# A minibinder against cysteine dioxygenase

The binder covered a patch of beta sheet on cysteine dioxygenase from the Bacillus cereus group, a largely hydrophobic surface with charged residues around it. Every structure and binding outcome here came from prediction, and nothing was measured.

Target: MLYEDPLKRFEVLALVWKDGQSTPLHDHDGTWGVEGVFSGRIMVQNFIQTKQLENSLVYLTHTGNLYLGEGETDKVIPPADCHILKIAECESVVTIHIYGKRLEKFKVYVPTEEKNVYMCETKYISYSS

Starting binder: MKIVKYKDFEFIIYPDKFKGDIDELDDSDALIVAEIKDSKTKKTYDFYVFFKDGIPNAKMVKR

Each mutant was made from, and compared with, the best design so far, the incumbent.

## Phenylalanine 11 to tryptophan, isoleucine 13 to valine, lysine 43 to asparagine, phenylalanine 47 to tyrosine

These mutations were predicted to be strongly unfavorable. The binder's Phe11 and Phe47 had both rested on target Ile96, but the mutant could not be placed reliably, leaving no contacts to explain the loss.

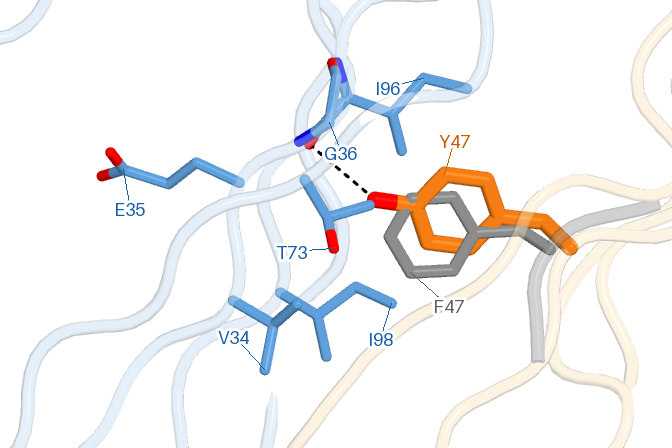
Phenylalanine 47 (gray) to tyrosine (orange), with target Val34, Ile96 and Ile98 in blue. These views use one predicted model apiece and draw its polar contacts as dashes; a bond that most other predictions lack is treated as absent in the text.

## Lysine 7 to glycine, phenylalanine 9 to leucine, alanine 34 to isoleucine, alanine 58 to glycine

If so mutated, the binder was expected to bind better. Its Ile34 reached target Val12 and Ile98, which alanine had not, plausibly burying more hydrophobic surface. Leu9 kept target Phe38 and Val94, Gly58 kept the backbone hydrogen bond to target Thr73, and position 7 stayed uninvolved. All four were carried forward.

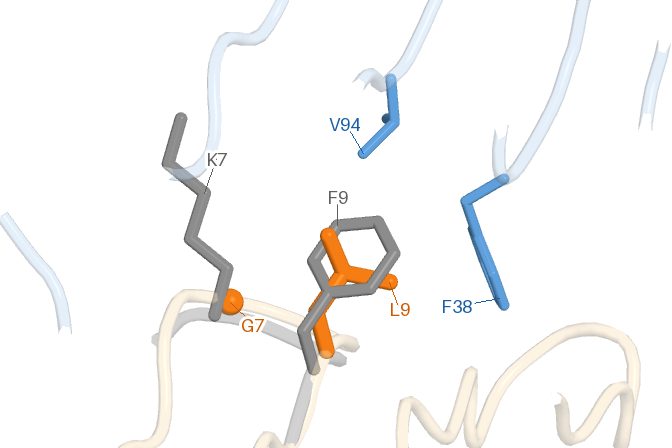
Phenylalanine 9 to leucine and lysine 7 to glycine, with target Phe38 and Val94.

## Proline 15 to tryptophan, glycine 58 to serine, methionine 60 to valine

With these mutations, the modelled binder appeared to bind less tightly. Its Met60 had lain across target Gly36, Val37, Gly71 and Thr73, whereas the shorter valine reached only Gly71. That may have outweighed Trp15's new contact with target Phe10.

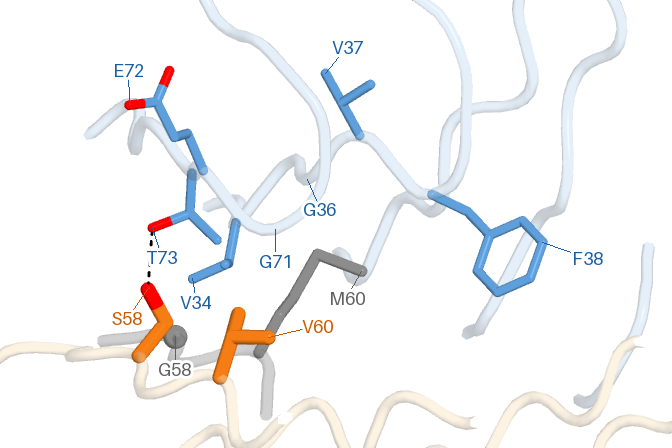
Methionine 60 to valine and glycine 58 to serine, with target Gly71 and Thr73.

## Isoleucine 34 to methionine, aspartate 38 to glutamate, methionine 60 to phenylalanine

The computed effect was very unfavorable. The binder's Phe60 kept methionine's contacts, but Met34 traded target Ile98 for Ile96, Glu38 only grazed target Phe38, and Lys43 lost its hydrogen bond to that residue's backbone.

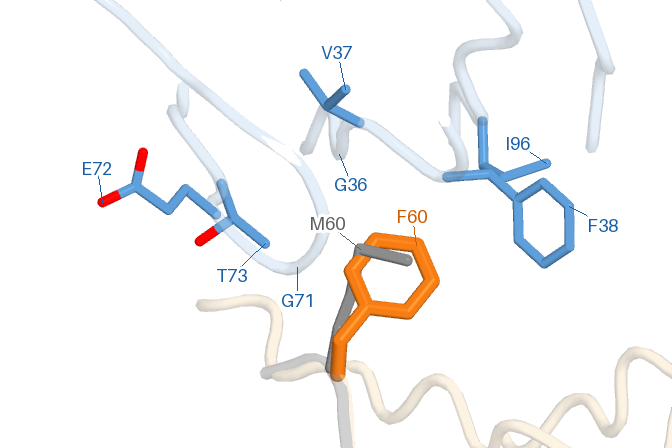
Methionine 60 to phenylalanine, with target Gly36, Val37 and Phe38.

## Tyrosine 45 to arginine, proline 56 to tryptophan, asparagine 57 to glutamine, glycine 58 to histidine

Once these were made, predicted binding was far worse. Arg45 formed a salt bridge with target Glu70 but covered less surface than tyrosine. Trp56 lost target Ile77 and Gln57 the hydrogen bond to target Lys75, losses that His58's added packing apparently could not offset.

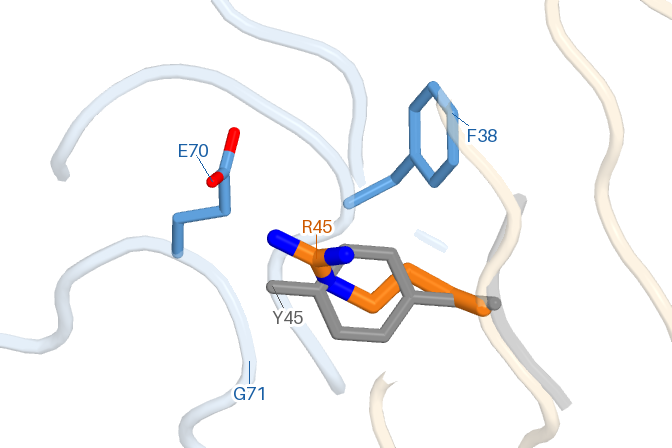
Tyrosine 45 to arginine, with target Phe38, Glu70 and Gly71.

## Phenylalanine 47 to tryptophan, lysine 62 to leucine

With this pair, binding appeared weaker in the model. Trp47 kept most of phenylalanine's contacts but lost target Val34, and the uncharged Leu62 gave up a salt bridge to target Glu70. Either could have been responsible.

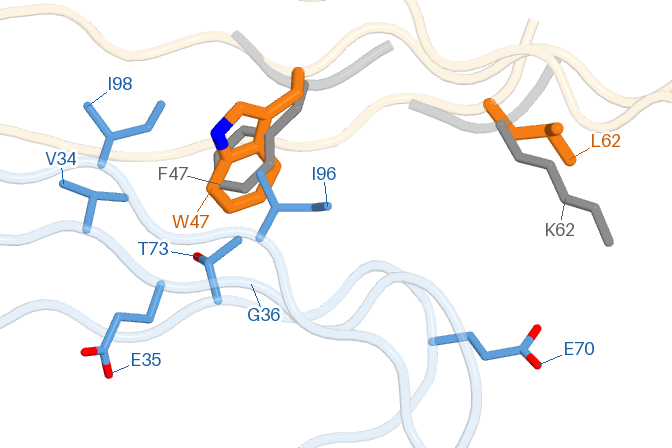
Phenylalanine 47 to tryptophan and lysine 62 to leucine, with target Val34 and Glu70.

## Isoleucine 13 to valine, lysine 43 to glutamate, phenylalanine 47 to histidine

This combination was predicted to be unfavorable. Glu43 lost lysine's hold on target Phe38 and Glu70, perhaps through charge repulsion. The smaller, more polar His47 only brushed the hydrophobic patch that phenylalanine had covered.

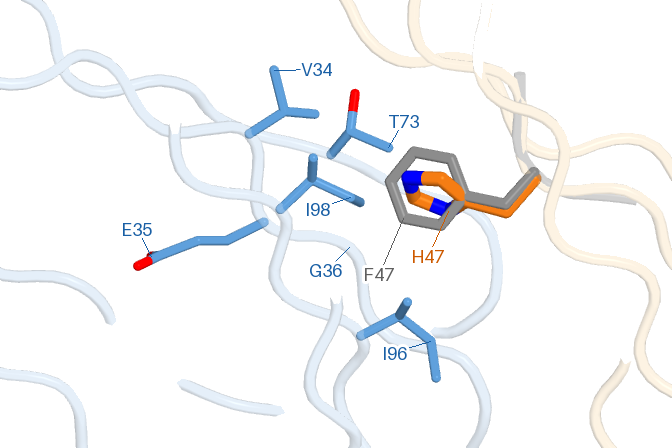
Phenylalanine 47 to histidine, with target Val34, Ile96 and Ile98.

## Lysine 2 to phenylalanine, tyrosine 6 to histidine, phenylalanine 11 to asparagine, isoleucine 36 to asparagine

If given these mutations, the binder was expected to bind far worse. Its positions 11 and 36 both let go of target Ile96, probably because amides suit that apolar surface poorly. Binder Phe2 settled there instead, without rescuing the design.

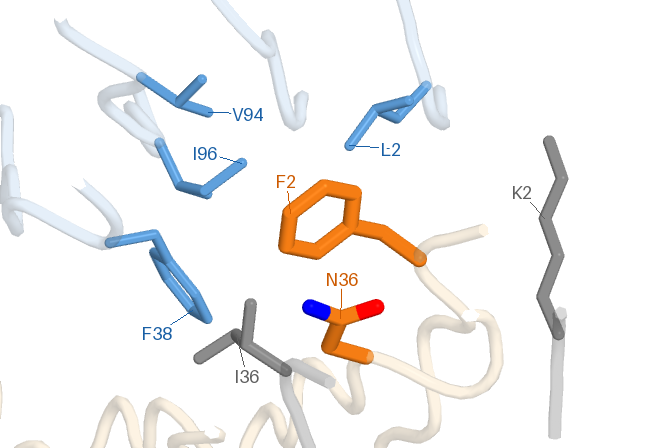
Lysine 2 to phenylalanine and isoleucine 36 to asparagine, old binder overlaid on the new pose, with target Phe38 and Ile96.

## Phenylalanine 11 to valine, asparagine 57 to glutamine, lysine 59 to histidine

With these, the modelled binder appeared to bind about as tightly, and the incumbent stayed. Val11 kept target Leu2 but lost Ala14 and Ile96, while Gln57 dropped the hydrogen bond to target Lys75. The contacts did not explain this tolerance.

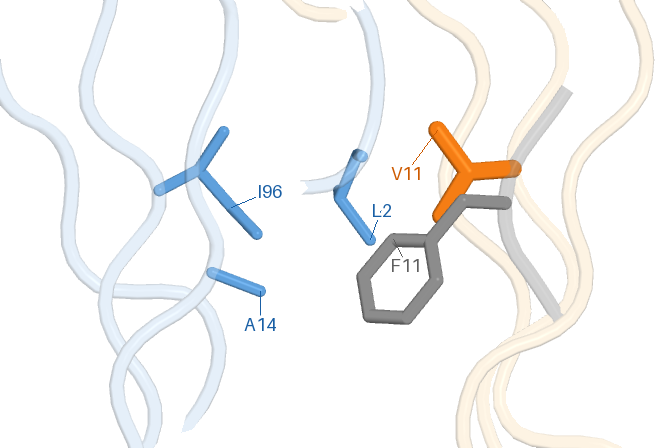
Phenylalanine 11 to valine, with target Leu2, Ala14 and Ile96.

## Tyrosine 14 to arginine, isoleucine 32 to valine

The computed effect was favorable. Arg14 made no lasting contact, and Val32 sat on target Phe10 as isoleucine had. The gain may have been indirect, since binder Leu31 now met target Phe10 and Trp32. Both mutations were kept.

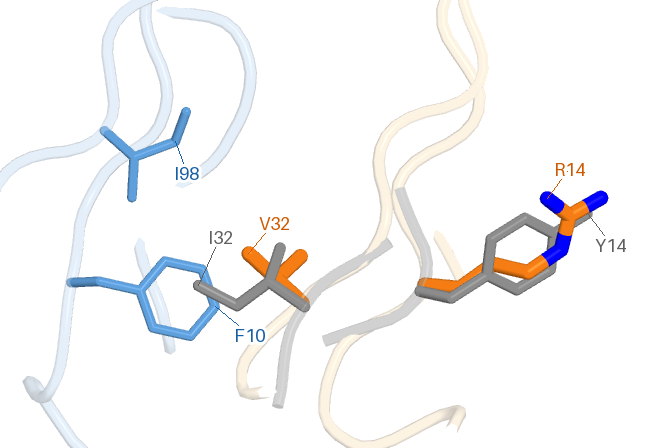
Isoleucine 32 to valine and tyrosine 14 to arginine, with target Phe10 and Ile98.

## Lysine 2 to methionine, valine 49 to tyrosine, proline 56 to glutamate, lysine 62 to histidine

Once these were introduced, predicted binding was much worse, and no dependable pose emerged. Val49 had touched target Ile98, and Pro56 target Trp32 and Ile77. Bulk or charge may have suited those apolar sites poorly.

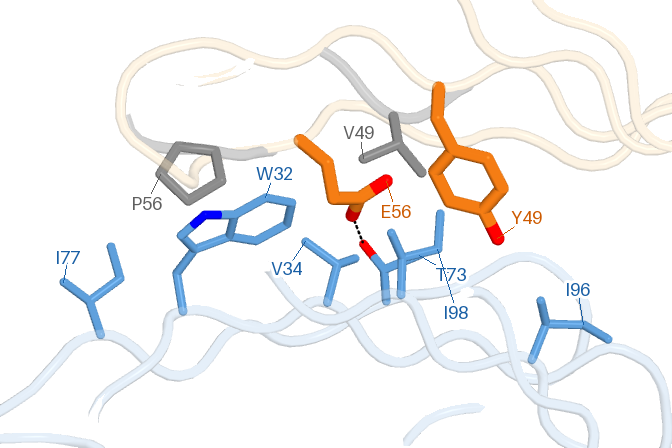
Valine 49 to tyrosine and proline 56 to glutamate, with target Trp32, Ile77 and Ile98.

## Isoleucine 13 to leucine, phenylalanine 47 to asparagine, asparagine 57 to tyrosine, glycine 58 to serine

With this set, the modelled binder appeared to bind far less tightly. Asn47 barely reached target Ile96, probably leaving the ring's broad footprint unfilled, and Tyr57 lost the hydrogen bond to target Lys75.

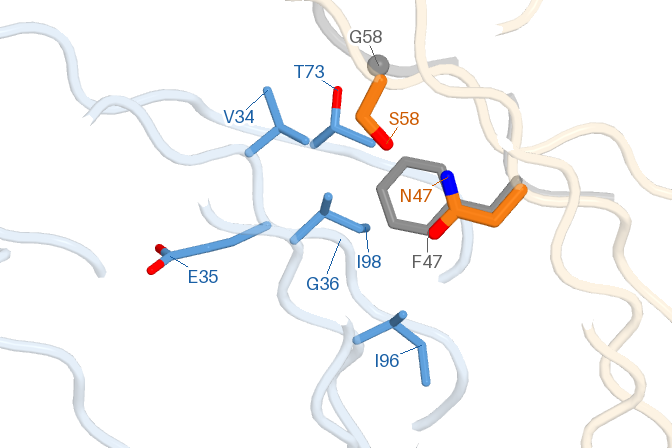
Phenylalanine 47 to asparagine and glycine 58 to serine, with target Thr73 and Ile96.

## Tyrosine 6 to isoleucine, glycine 20 to valine, aspartate 29 to arginine

These mutations were predicted to be favorable and were carried forward. Ile6 only skimmed target Leu2, and the binder's loop residues Val20 and Arg29 made no persistent contact. Its Ile13 gained packing against target Leu2, but the contacts explained little else.

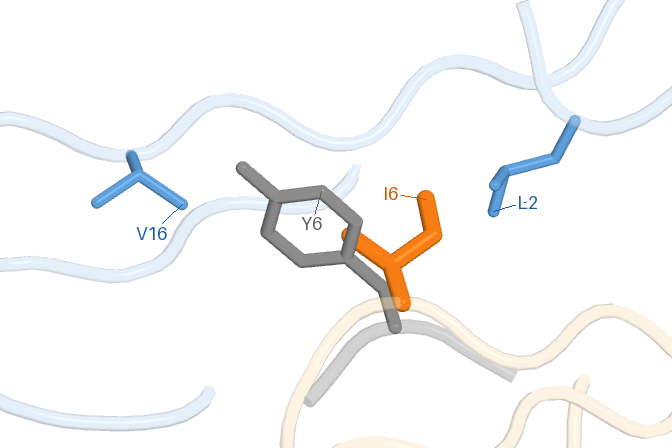
Tyrosine 6 to isoleucine, with target Leu2 and Val16.

## Valine 4 to leucine, valine 32 to tyrosine, tyrosine 45 to histidine

If changed this way, the binder was expected to bind much worse. His45 still hydrogen-bonded to target Glu70 but lost Gly71. Tyr32 lay against target Arg9 and Phe10, possibly displacing binder Asp16 and Leu31, which lost their respective contacts there.

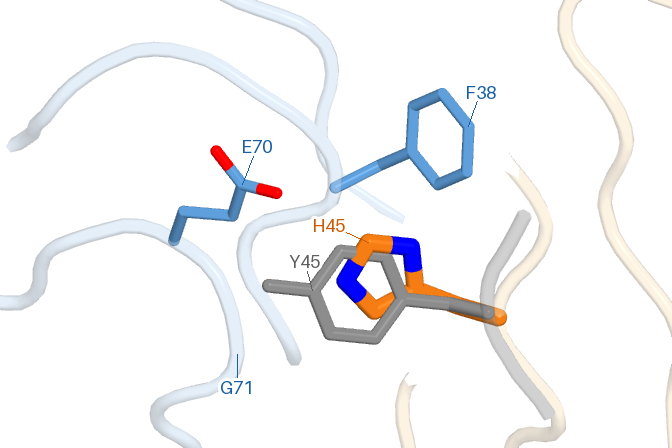
Tyrosine 45 to histidine, with target Phe38, Glu70 and Gly71.

## Phenylalanine 11 to methionine, isoleucine 36 to methionine, lysine 43 to isoleucine, asparagine 57 to glutamate

With these four, modelled binding appeared far weaker. Glu57 paired with target Lys75, but Ile43 lost the salt bridge to target Glu70. The pose shifted, taking Met11 to target Leu15 and Trp17, which suggested that the original packing no longer held.

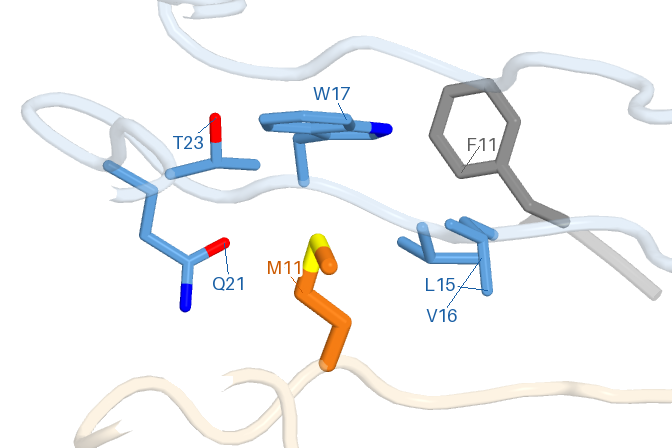
Phenylalanine 11 to methionine, old binder overlaid on the new pose, with target Leu15 and Trp17.

## Phenylalanine 11 to valine, lysine 43 to isoleucine, methionine 60 to leucine

The computed effect was strongly unfavorable. Binder Ile43 disengaged, and the branched Leu60 lost target Gly36, Val37 and Thr73. Since Val11 had been tolerated earlier, albeit in different company, these two were the likelier causes.

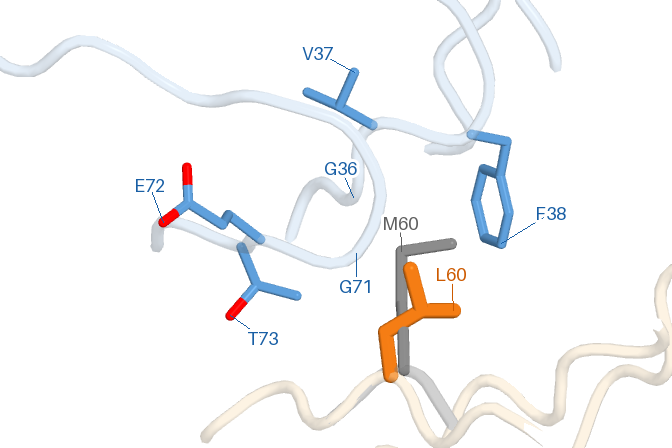
Methionine 60 to leucine, with target Gly36, Val37 and Thr73.

## Lysine 2 to glutamate, valine 4 to proline, phenylalanine 11 to tyrosine, valine 49 to serine

Once so mutated, the binder was predicted to bind far worse. Its Glu2 and Pro4 both lost target Leu2, with proline perhaps distorting the first strand. Tyr11 lost target Ala14 and Ile96, although Ser49 still met target Ile98.

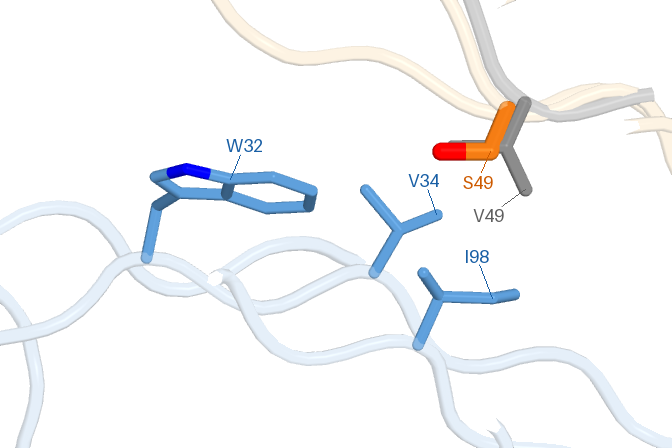
Valine 49 to serine, with target Trp32, Val34 and Ile98.

## Isoleucine 34 to tyrosine, isoleucine 36 to tyrosine, valine 49 to isoleucine

With these, the modelled binder appeared to bind much less tightly. Ile49 added target Val34, but neither tyrosine reproduced the isoleucines' packing, and the binder shifted toward the target's C terminus. The rings were probably too large for the space.

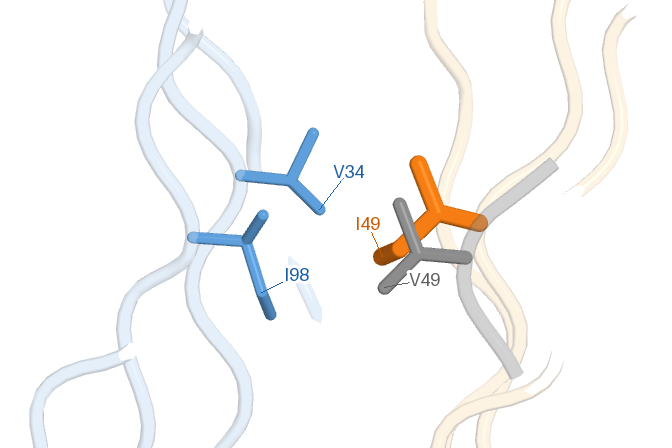
Valine 49 to isoleucine, with target Val34 and Ile98.

## Phenylalanine 11 to tyrosine, lysine 62 to tryptophan

This pair was predicted to be very unfavorable. Tyr11 kept phenylalanine's contacts but may have buried a hydroxyl among apolar groups, while Trp62 forfeited the salt bridge to target Glu70.

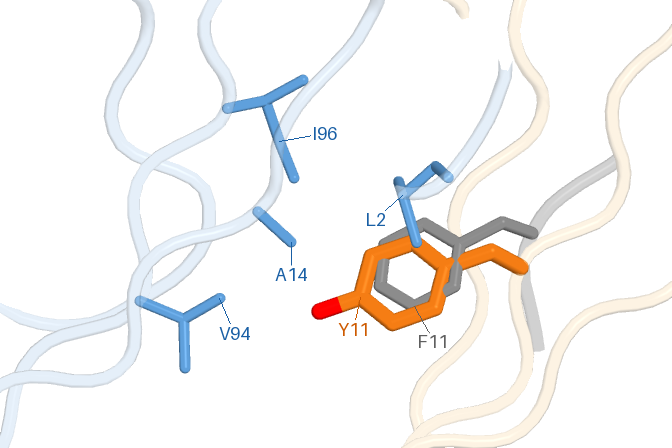
Phenylalanine 11 to tyrosine, with target Leu2, Ala14 and Ile96.

## What this target wants from a binder

The best design was the mutant that added Ile6, Val20 and Arg29 to the earlier Gly7, Leu9, Ile34, Gly58, Arg14 and Val32. It was predicted to bind far better than the start, with a confidently modelled interface.

Final binder: MKIVKIGDLEFIIRPDKFKVDIDELDDSRALVVIEIKDSKTKKTYDFYVFFKDGIPNGKMVKR

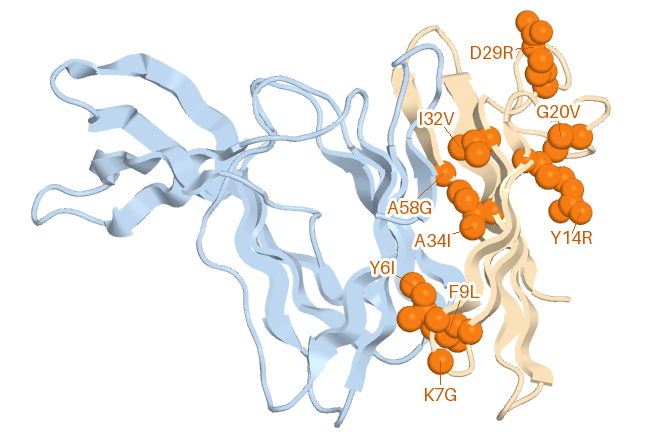
The final complex, with the target pale blue, the binder pale orange and mutated side chains as orange spheres.

Because mutations always came in groups, preferences at single positions remain inferences. The predictions favored a hydrophobic center on the binder: Phe47 over target Val34, Ile96 and Ile98, isoleucines at binder positions 34 and 36, and a long, flexible Met60 across target Gly36 and Gly71. Binder position 11 did best when apolar, as phenylalanine or, in one combination, valine.

Around that center, they favored binder Lys43, Tyr45 and Lys62 offering salt bridges and a hydrogen bond to target Glu70, a small residue at 58 against target Thr73, and apolar residues at 31, 32 and 56 covering target Phe10 and Trp32. They disfavored combinations that put polar or bulkier side chains in the center, replaced Met60, or removed the lysines paired with target Glu70.